# Mutating a minibinder against a Streptomyces TetR/AcrR family regulator

The target is a TetR/AcrR family transcriptional regulator C-terminal domain-containing protein from Streptomyces.

Target sequence: MLSVARALRRRLRDHPHLVALVHERGLTDRMFLPAQRVLAREAHAAGLRGERAAEFVRAVQFQVVGHVLVERNRERAPAQHPAQEELRDAVSAGDDPALARALARPVDTERLFTTAVGALVRALLAPREEHPGADGRPGSR

Starting binder sequence: SIQAALKELGDQLSVADQAIKDYQEKEEPSEEDRAEFKRVSEAGFETLRKRMKVVMLDVEEKRNQ

All structures and changes in binding described here were computed, and none was measured.

## D17L and E60W

Binder D17, in helix 1, touched target H15 and H17 and hydrogen-bonded to the backbone of target H17 and L18. E60, in helix 2, lay against target V38 and formed a salt bridge with R41.

The mutant ranked far lower than the starting design, which remained the reference. It could not be placed reliably on the target. Neither new side chain can reproduce the original polar bonds, so either mutation could have been responsible.

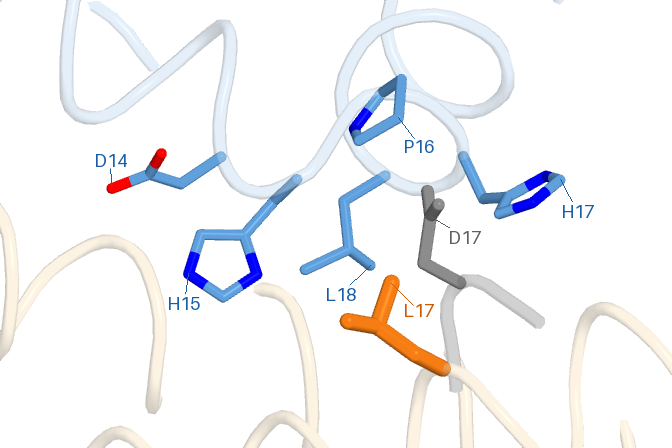
D17L near target H15, H17 and L18, with the old side chain gray, the new one orange and target residues blue. Each close-up shows one of several predicted models, with close polar atoms joined by dashes; the text follows the consensus of the predictions, so the two can differ.

## D17M and R51Y

Binder D17, with its backbone hydrogen bonds, was replaced along with R51 in helix 2, which formed a salt bridge with target D14 but sat near the like-charged R11.

This pair was predicted to diminish binding greatly and was dropped. Again no dependable binding arrangement emerged. Losing the aspartate was the common factor, although R51Y may have contributed.

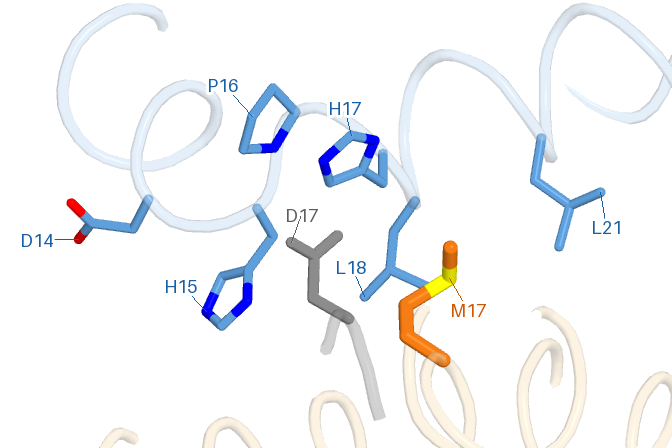
D17M beside target H15, H17 and L18.

## G44A and F45I

In binder helix 2, G44 only grazed target L18, while F45 spread across L18, L21, V22, R25 and L27.

The mutant was a better predicted binder and became the reference. A44 rested against target L18, and I45 kept contact with L27. Binder Q24 and S41 gained hydrogen bonds to target R72 and R25, respectively, while binder R49 came near target R30 and binder I20 lost target L21. Alanine's methyl group and helix preference may have helped, or the smaller isoleucine may have let the helices settle differently. Neither was tested alone.

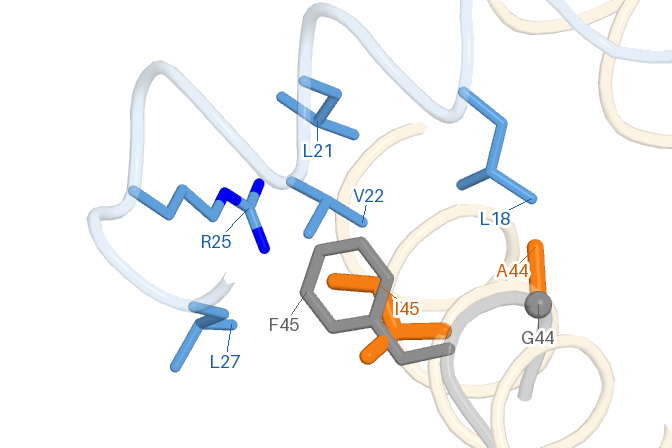
G44A and F45I with target L18, L21, V22, R25 and L27.

## M52F and V55L

Further along binder helix 2, M52 touched target M31 and F32, and V55 lay against target R11.

The result was far inferior by the score and was not kept. F52 reached target L8, L12 and M31, and L55 stayed on R11. However, the binder's Q24 and S41 hydrogen bonds disappeared, as did the contact between I45 and target L27. The rigid ring may have shifted the binder where flexible methionine had fitted.

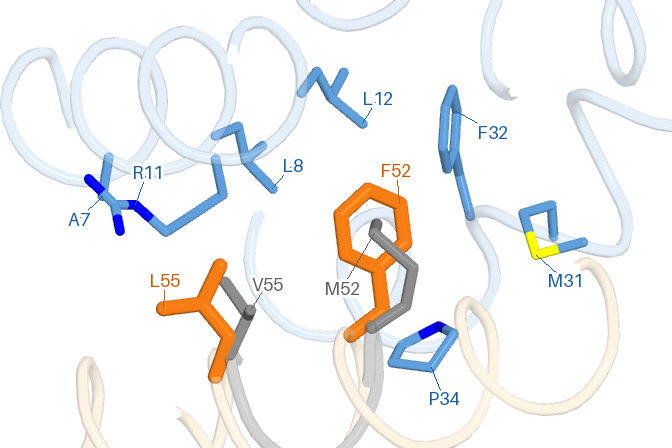
M52F and V55L among target L8, R11, L12, M31 and F32.

## D17F and L48Y

Aromatic residues replaced binder D17, on the target's H15–L18 stretch, and L48, which contacted target L18 and M31 from helix 2.

The mutant ranked much lower, leaving the reference unchanged. Its position on the target was too uncertain to assign contacts. Phenylalanine cannot accept the aspartate's hydrogen bonds, and tyrosine may have crowded the leucine's site.

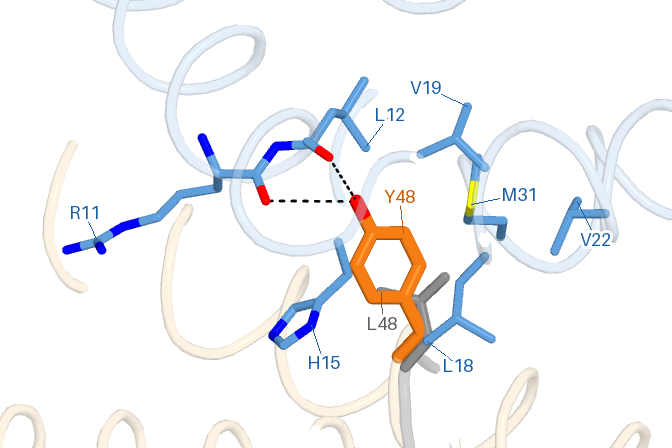
L48Y surrounded by target L12, H15, L18, V22 and M31.

## R49F and V59I

Binder R49 sat close to target R30, another positive charge. V59, near the end of helix 2, touched target V4.

These mutations were predicted to boost binding, and the reference now carried them with G44A and F45I. F49 lay against target R30 and M31, while I59 reached A7 as well as V4. Binder M52 lost target F32, and binder R63 eased away from target E42. Exchanging charge repulsion for nonpolar contact plausibly helped, though the two mutations were not separated here.

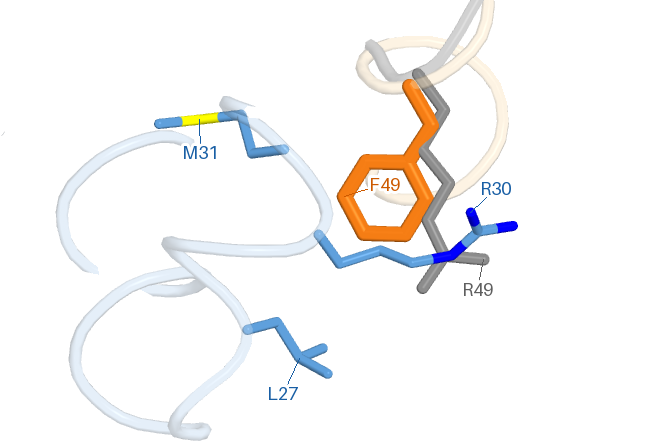
R49F beside target L27, R30 and M31.

## L13V and R51K

Binder L13, in helix 1, touched target H15, and binder R51 remained near target R11.

The ranking was essentially unchanged, so the reference stayed. V13 still touched target H15, K51 hydrogen-bonded to it, and binder I20 regained target L21. Both conservative replacements appeared to be tolerated.

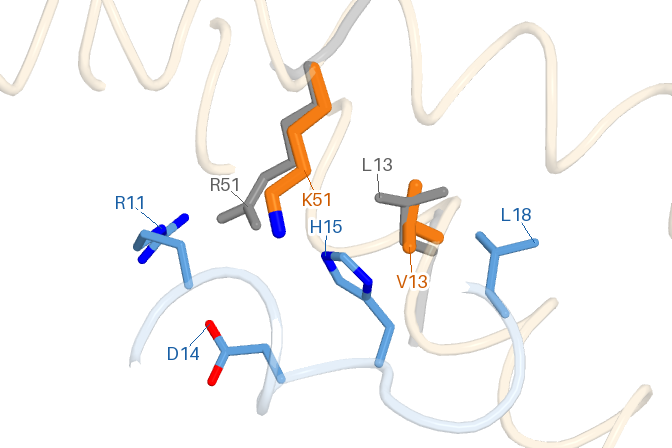
L13V and R51K near target R11, D14 and H15.

## L48W and R51K

The same lysine replacement, near target R11, was combined with tryptophan at binder L48, which had contacted target L18 and M31.

This was a much poorer predicted binder and was discarded. W48 touched target L12, H15, L18, V19, M31 and F32, and K51 formed a salt bridge with D14 and hydrogen bonds to R11 and H15. Meanwhile, binder I45 lost target R25 and L27, and binder M52 lost M31. Since R51K had been tolerated, tryptophan was the likelier cause, perhaps making its many contacts by displacing its neighbors.

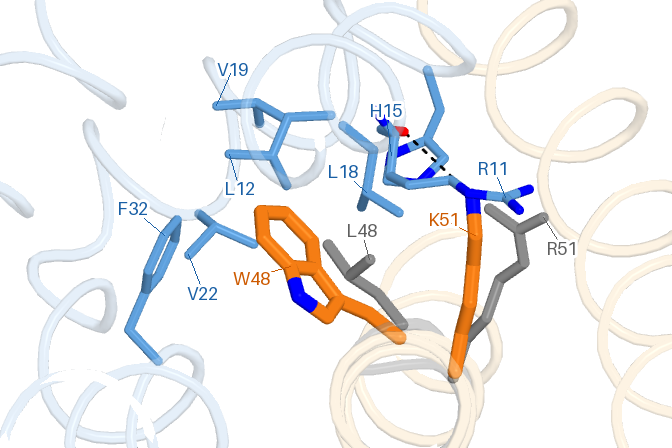
L48W and R51K with target R11, L12, H15, L18 and F32.

## F37Y and E42D

Early in binder helix 2, F37 rested on target L21, and E42 had only marginal contact with target R25.

The mutant ranked about level with the reference and was not adopted. D42 formed a salt bridge with target R25, but binder S41 lost its hydrogen bond there and Y37 drew away from target L21. The gain and losses may have canceled.

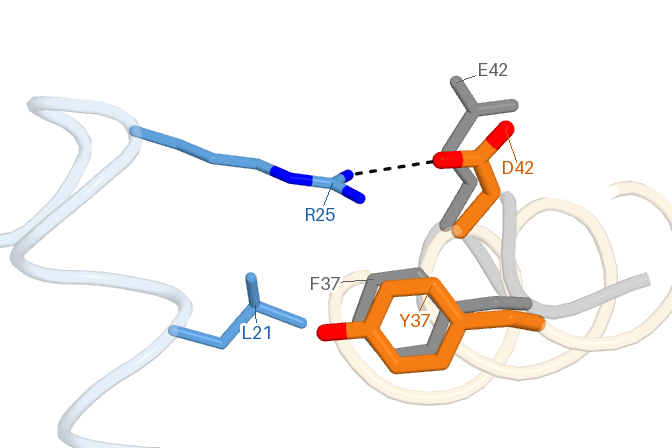
F37Y and E42D beside target L21 and R25.

## I59N and E60R

Binder I59 touched target V4 and A7, while E60 contacted V38 and paired with R41.

Predicted binding hardly changed, and the reference was retained. N59 kept both contacts and hydrogen-bonded to target S3. R60 put a positive charge near target R41, and binder Q24 lost its bond to R72. The salt bridge thus seemed dispensable, unless other gains masked its loss.

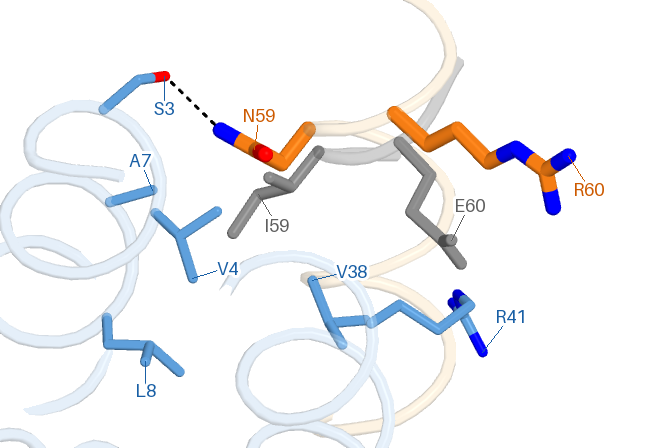
I59N and E60R with target S3, V4, A7, V38 and R41.

## D17P and A44V

Binder D17 hydrogen-bonded to the backbone of target H17 and L18, and binder A44 touched L18 from the other helix.

The mutant was greatly inferior by the score and was set aside. V44 still touched target L18, but P17 made no lasting contact. Binder I20 and K21 both lost target H17, and I20 also lost L18. Proline probably loosened helix 1 by removing its polar anchor and disturbing its backbone.

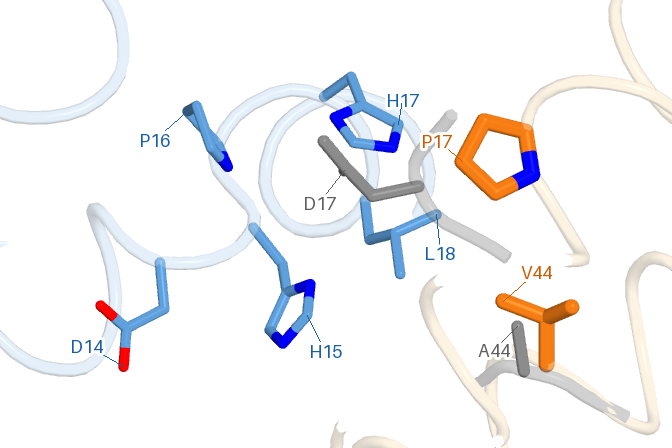
D17P and A44V near target H15, H17 and L18.

## F49E and V55K

Charges replaced binder F49, which covered target R30 and M31, and V55, which lay against target R11.

The mutant ranked lower and was not carried forward. E49 formed a salt bridge with target R30 but gave up M31, and K55 placed its charge next to R11. Binder M52 also lost target M31 and P34. The salt bridge apparently could not offset the lost packing, the new repulsion or both.

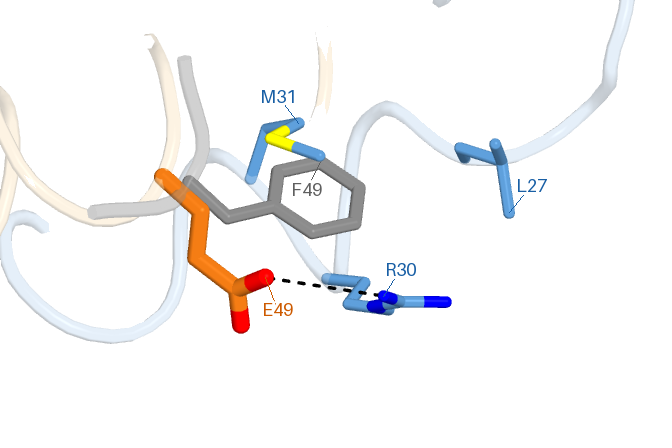
F49E beside target L27, R30 and M31.

## E8K and I59V

Binder E8, in helix 1, had no persistent target contact. I59, touching target V4 and A7, reverted to valine.

The score was much the same, and the reference stood. K8 stayed clear of the target, and V59 touched only V4. This suggested that R49F had supplied most of the earlier gain from R49F and V59I.

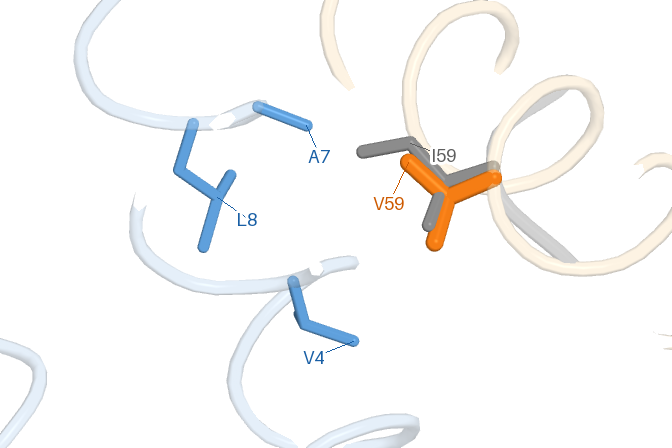
I59V near target V4, A7 and L8.

## K21E and D33E

Binder K21 lay against target H17 from helix 1, whereas D33, in helix 2, made no regular contact.

No clear change in binding was predicted, so neither mutation was kept. E21 retained its contact with target H17 and added a hydrogen bond, while E33 remained outside the interface. Position 21 seemed to accept either charge.

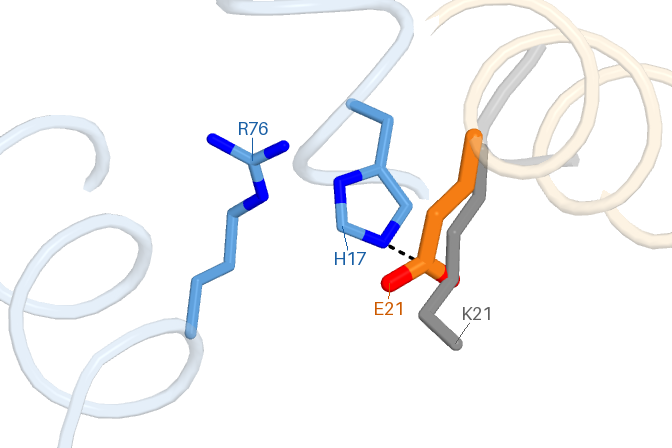
K21E with target H17 and R76.

## S14L and D17N

Binder S14, in helix 1, had no stable target contact. D17, bonded to the target backbone, became its neutral amide counterpart.

The mutant ranked alongside the reference without replacing it. L14 only brushed target D14. N17 preserved the contacts with target H15 and H17 and the backbone hydrogen bonds to H17 and L18. Set against the leucine, methionine, phenylalanine and proline mutants, this suggested that a short hydrogen-bond acceptor mattered more than negative charge.

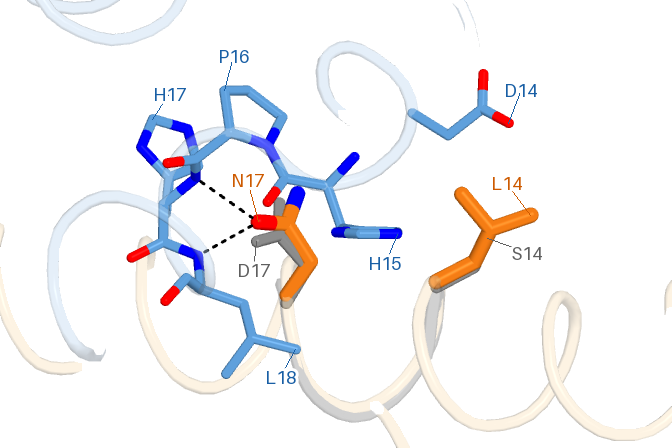
S14L and D17N along target D14, H15, H17 and L18.

## S14T and A44Y

Binder S14 lay outside the interface, and A44 touched target L18.

This was an equally good predicted binder, near enough, and the reference remained. T14 and the backbone of binder G10 hydrogen-bonded to target H15. Y44 made no consistent contact, and binder S41 lost its bond to target R25. Position 44 apparently did not require a small residue, although the new bonds may have compensated.

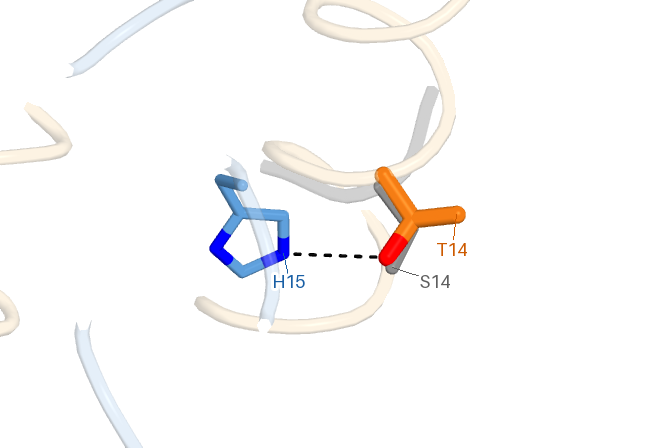
S14T next to target H15.

## G10H and E60Q

Binder G10, in helix 1, made no steady contact, while E60 touched target V38 and formed the salt bridge with R41.

The score barely moved, and the mutations were not retained. H10 reached target D14 and H15, and binder R51 gained contacts with target R11 and H15. Q60 kept V38 without the salt bridge, again suggesting that this charge pair was optional.

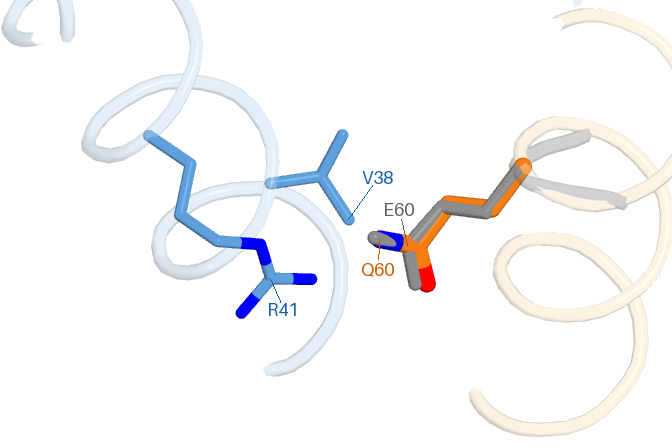
E60Q with target V38 and R41.

## A44S and F49A

Binder A44 contacted target L18, and F49 lay over target R30 and M31.

The pair was predicted to diminish binding, so the reference held. S44 still touched target L18, but A49 no longer reached the target. Binder S41 and I45 lost target R25, and binder M56 lost L8. Because position 44 had tolerated tyrosine, removal of the F49 ring was the likelier cause, in keeping with the F49E mutant.

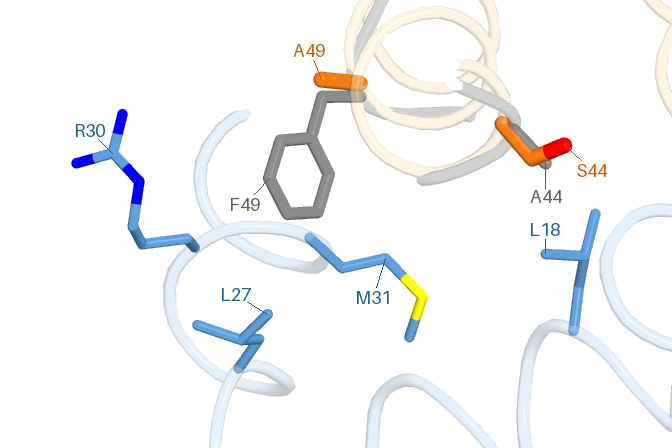
A44S and F49A with target L18, R30 and M31.

## V55Y and I59M

Binder V55 rested against target R11, and I59 against V4 and A7.

The mutant ranked about the same and was not adopted. Y55 stayed on target R11 and M59 kept V4, while binder M52 lost target M31 and P34, and K53 lost P34. Tolerance of tyrosine at 55 pointed to M52F as the likelier problem in the M52F and V55L mutant.

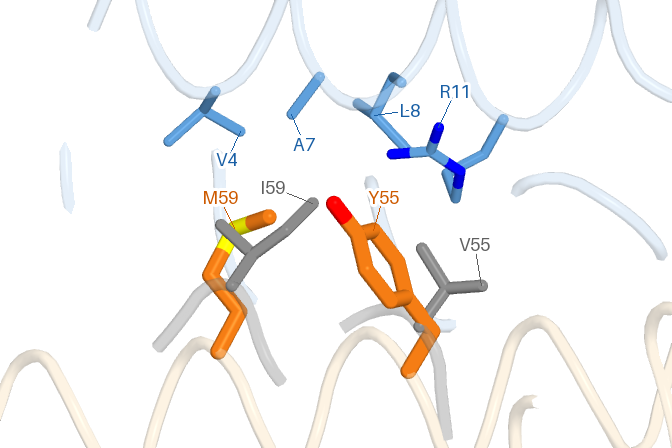
V55Y and I59M near target V4, A7 and R11.

## The final design and what the target favors

The best design carried G44A, F45I, R49F and V59I. It ranked far higher than the start, and its interface was confidently predicted.

Final binder sequence: SIQAALKELGDQLSVADQAIKDYQEKEEPSEEDRAEFKRVSEAAIETLFKRMKVVMLDIEEKRNQ

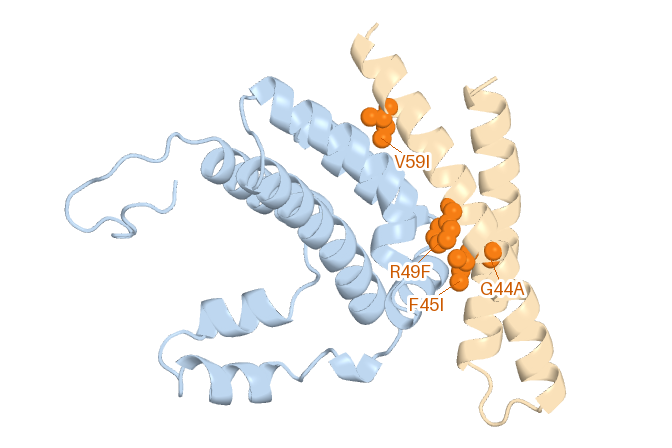
The final complex, with the target pale blue, the binder pale orange and the side chains that differ from the start as orange spheres.

The predictions favor aspartate or asparagine at binder position 17, hydrogen-bonding to the backbone of target H17 and L18. Along helix 2 they favor a nonpolar face: A44 on target L18, I45 on V22, R25 and L27, L48 on L18 and M31, and F49 on R30 and M31. Flexible M52 continues that face over target L12, M31 and P34. Binder M56, never mutated, extends it to target L8, A35 and V38.

Binder positions 21, 59 and 60 tolerated varied chemistry, and added hydrogen bonds or salt bridges did not reliably raise the ranking. The predictions argue against nonpolar residues or proline at 17, aromatic rings at 48 and 52, charged or small residues at 49, and possibly lysine at 55. All of these preferences were inferred from paired mutations.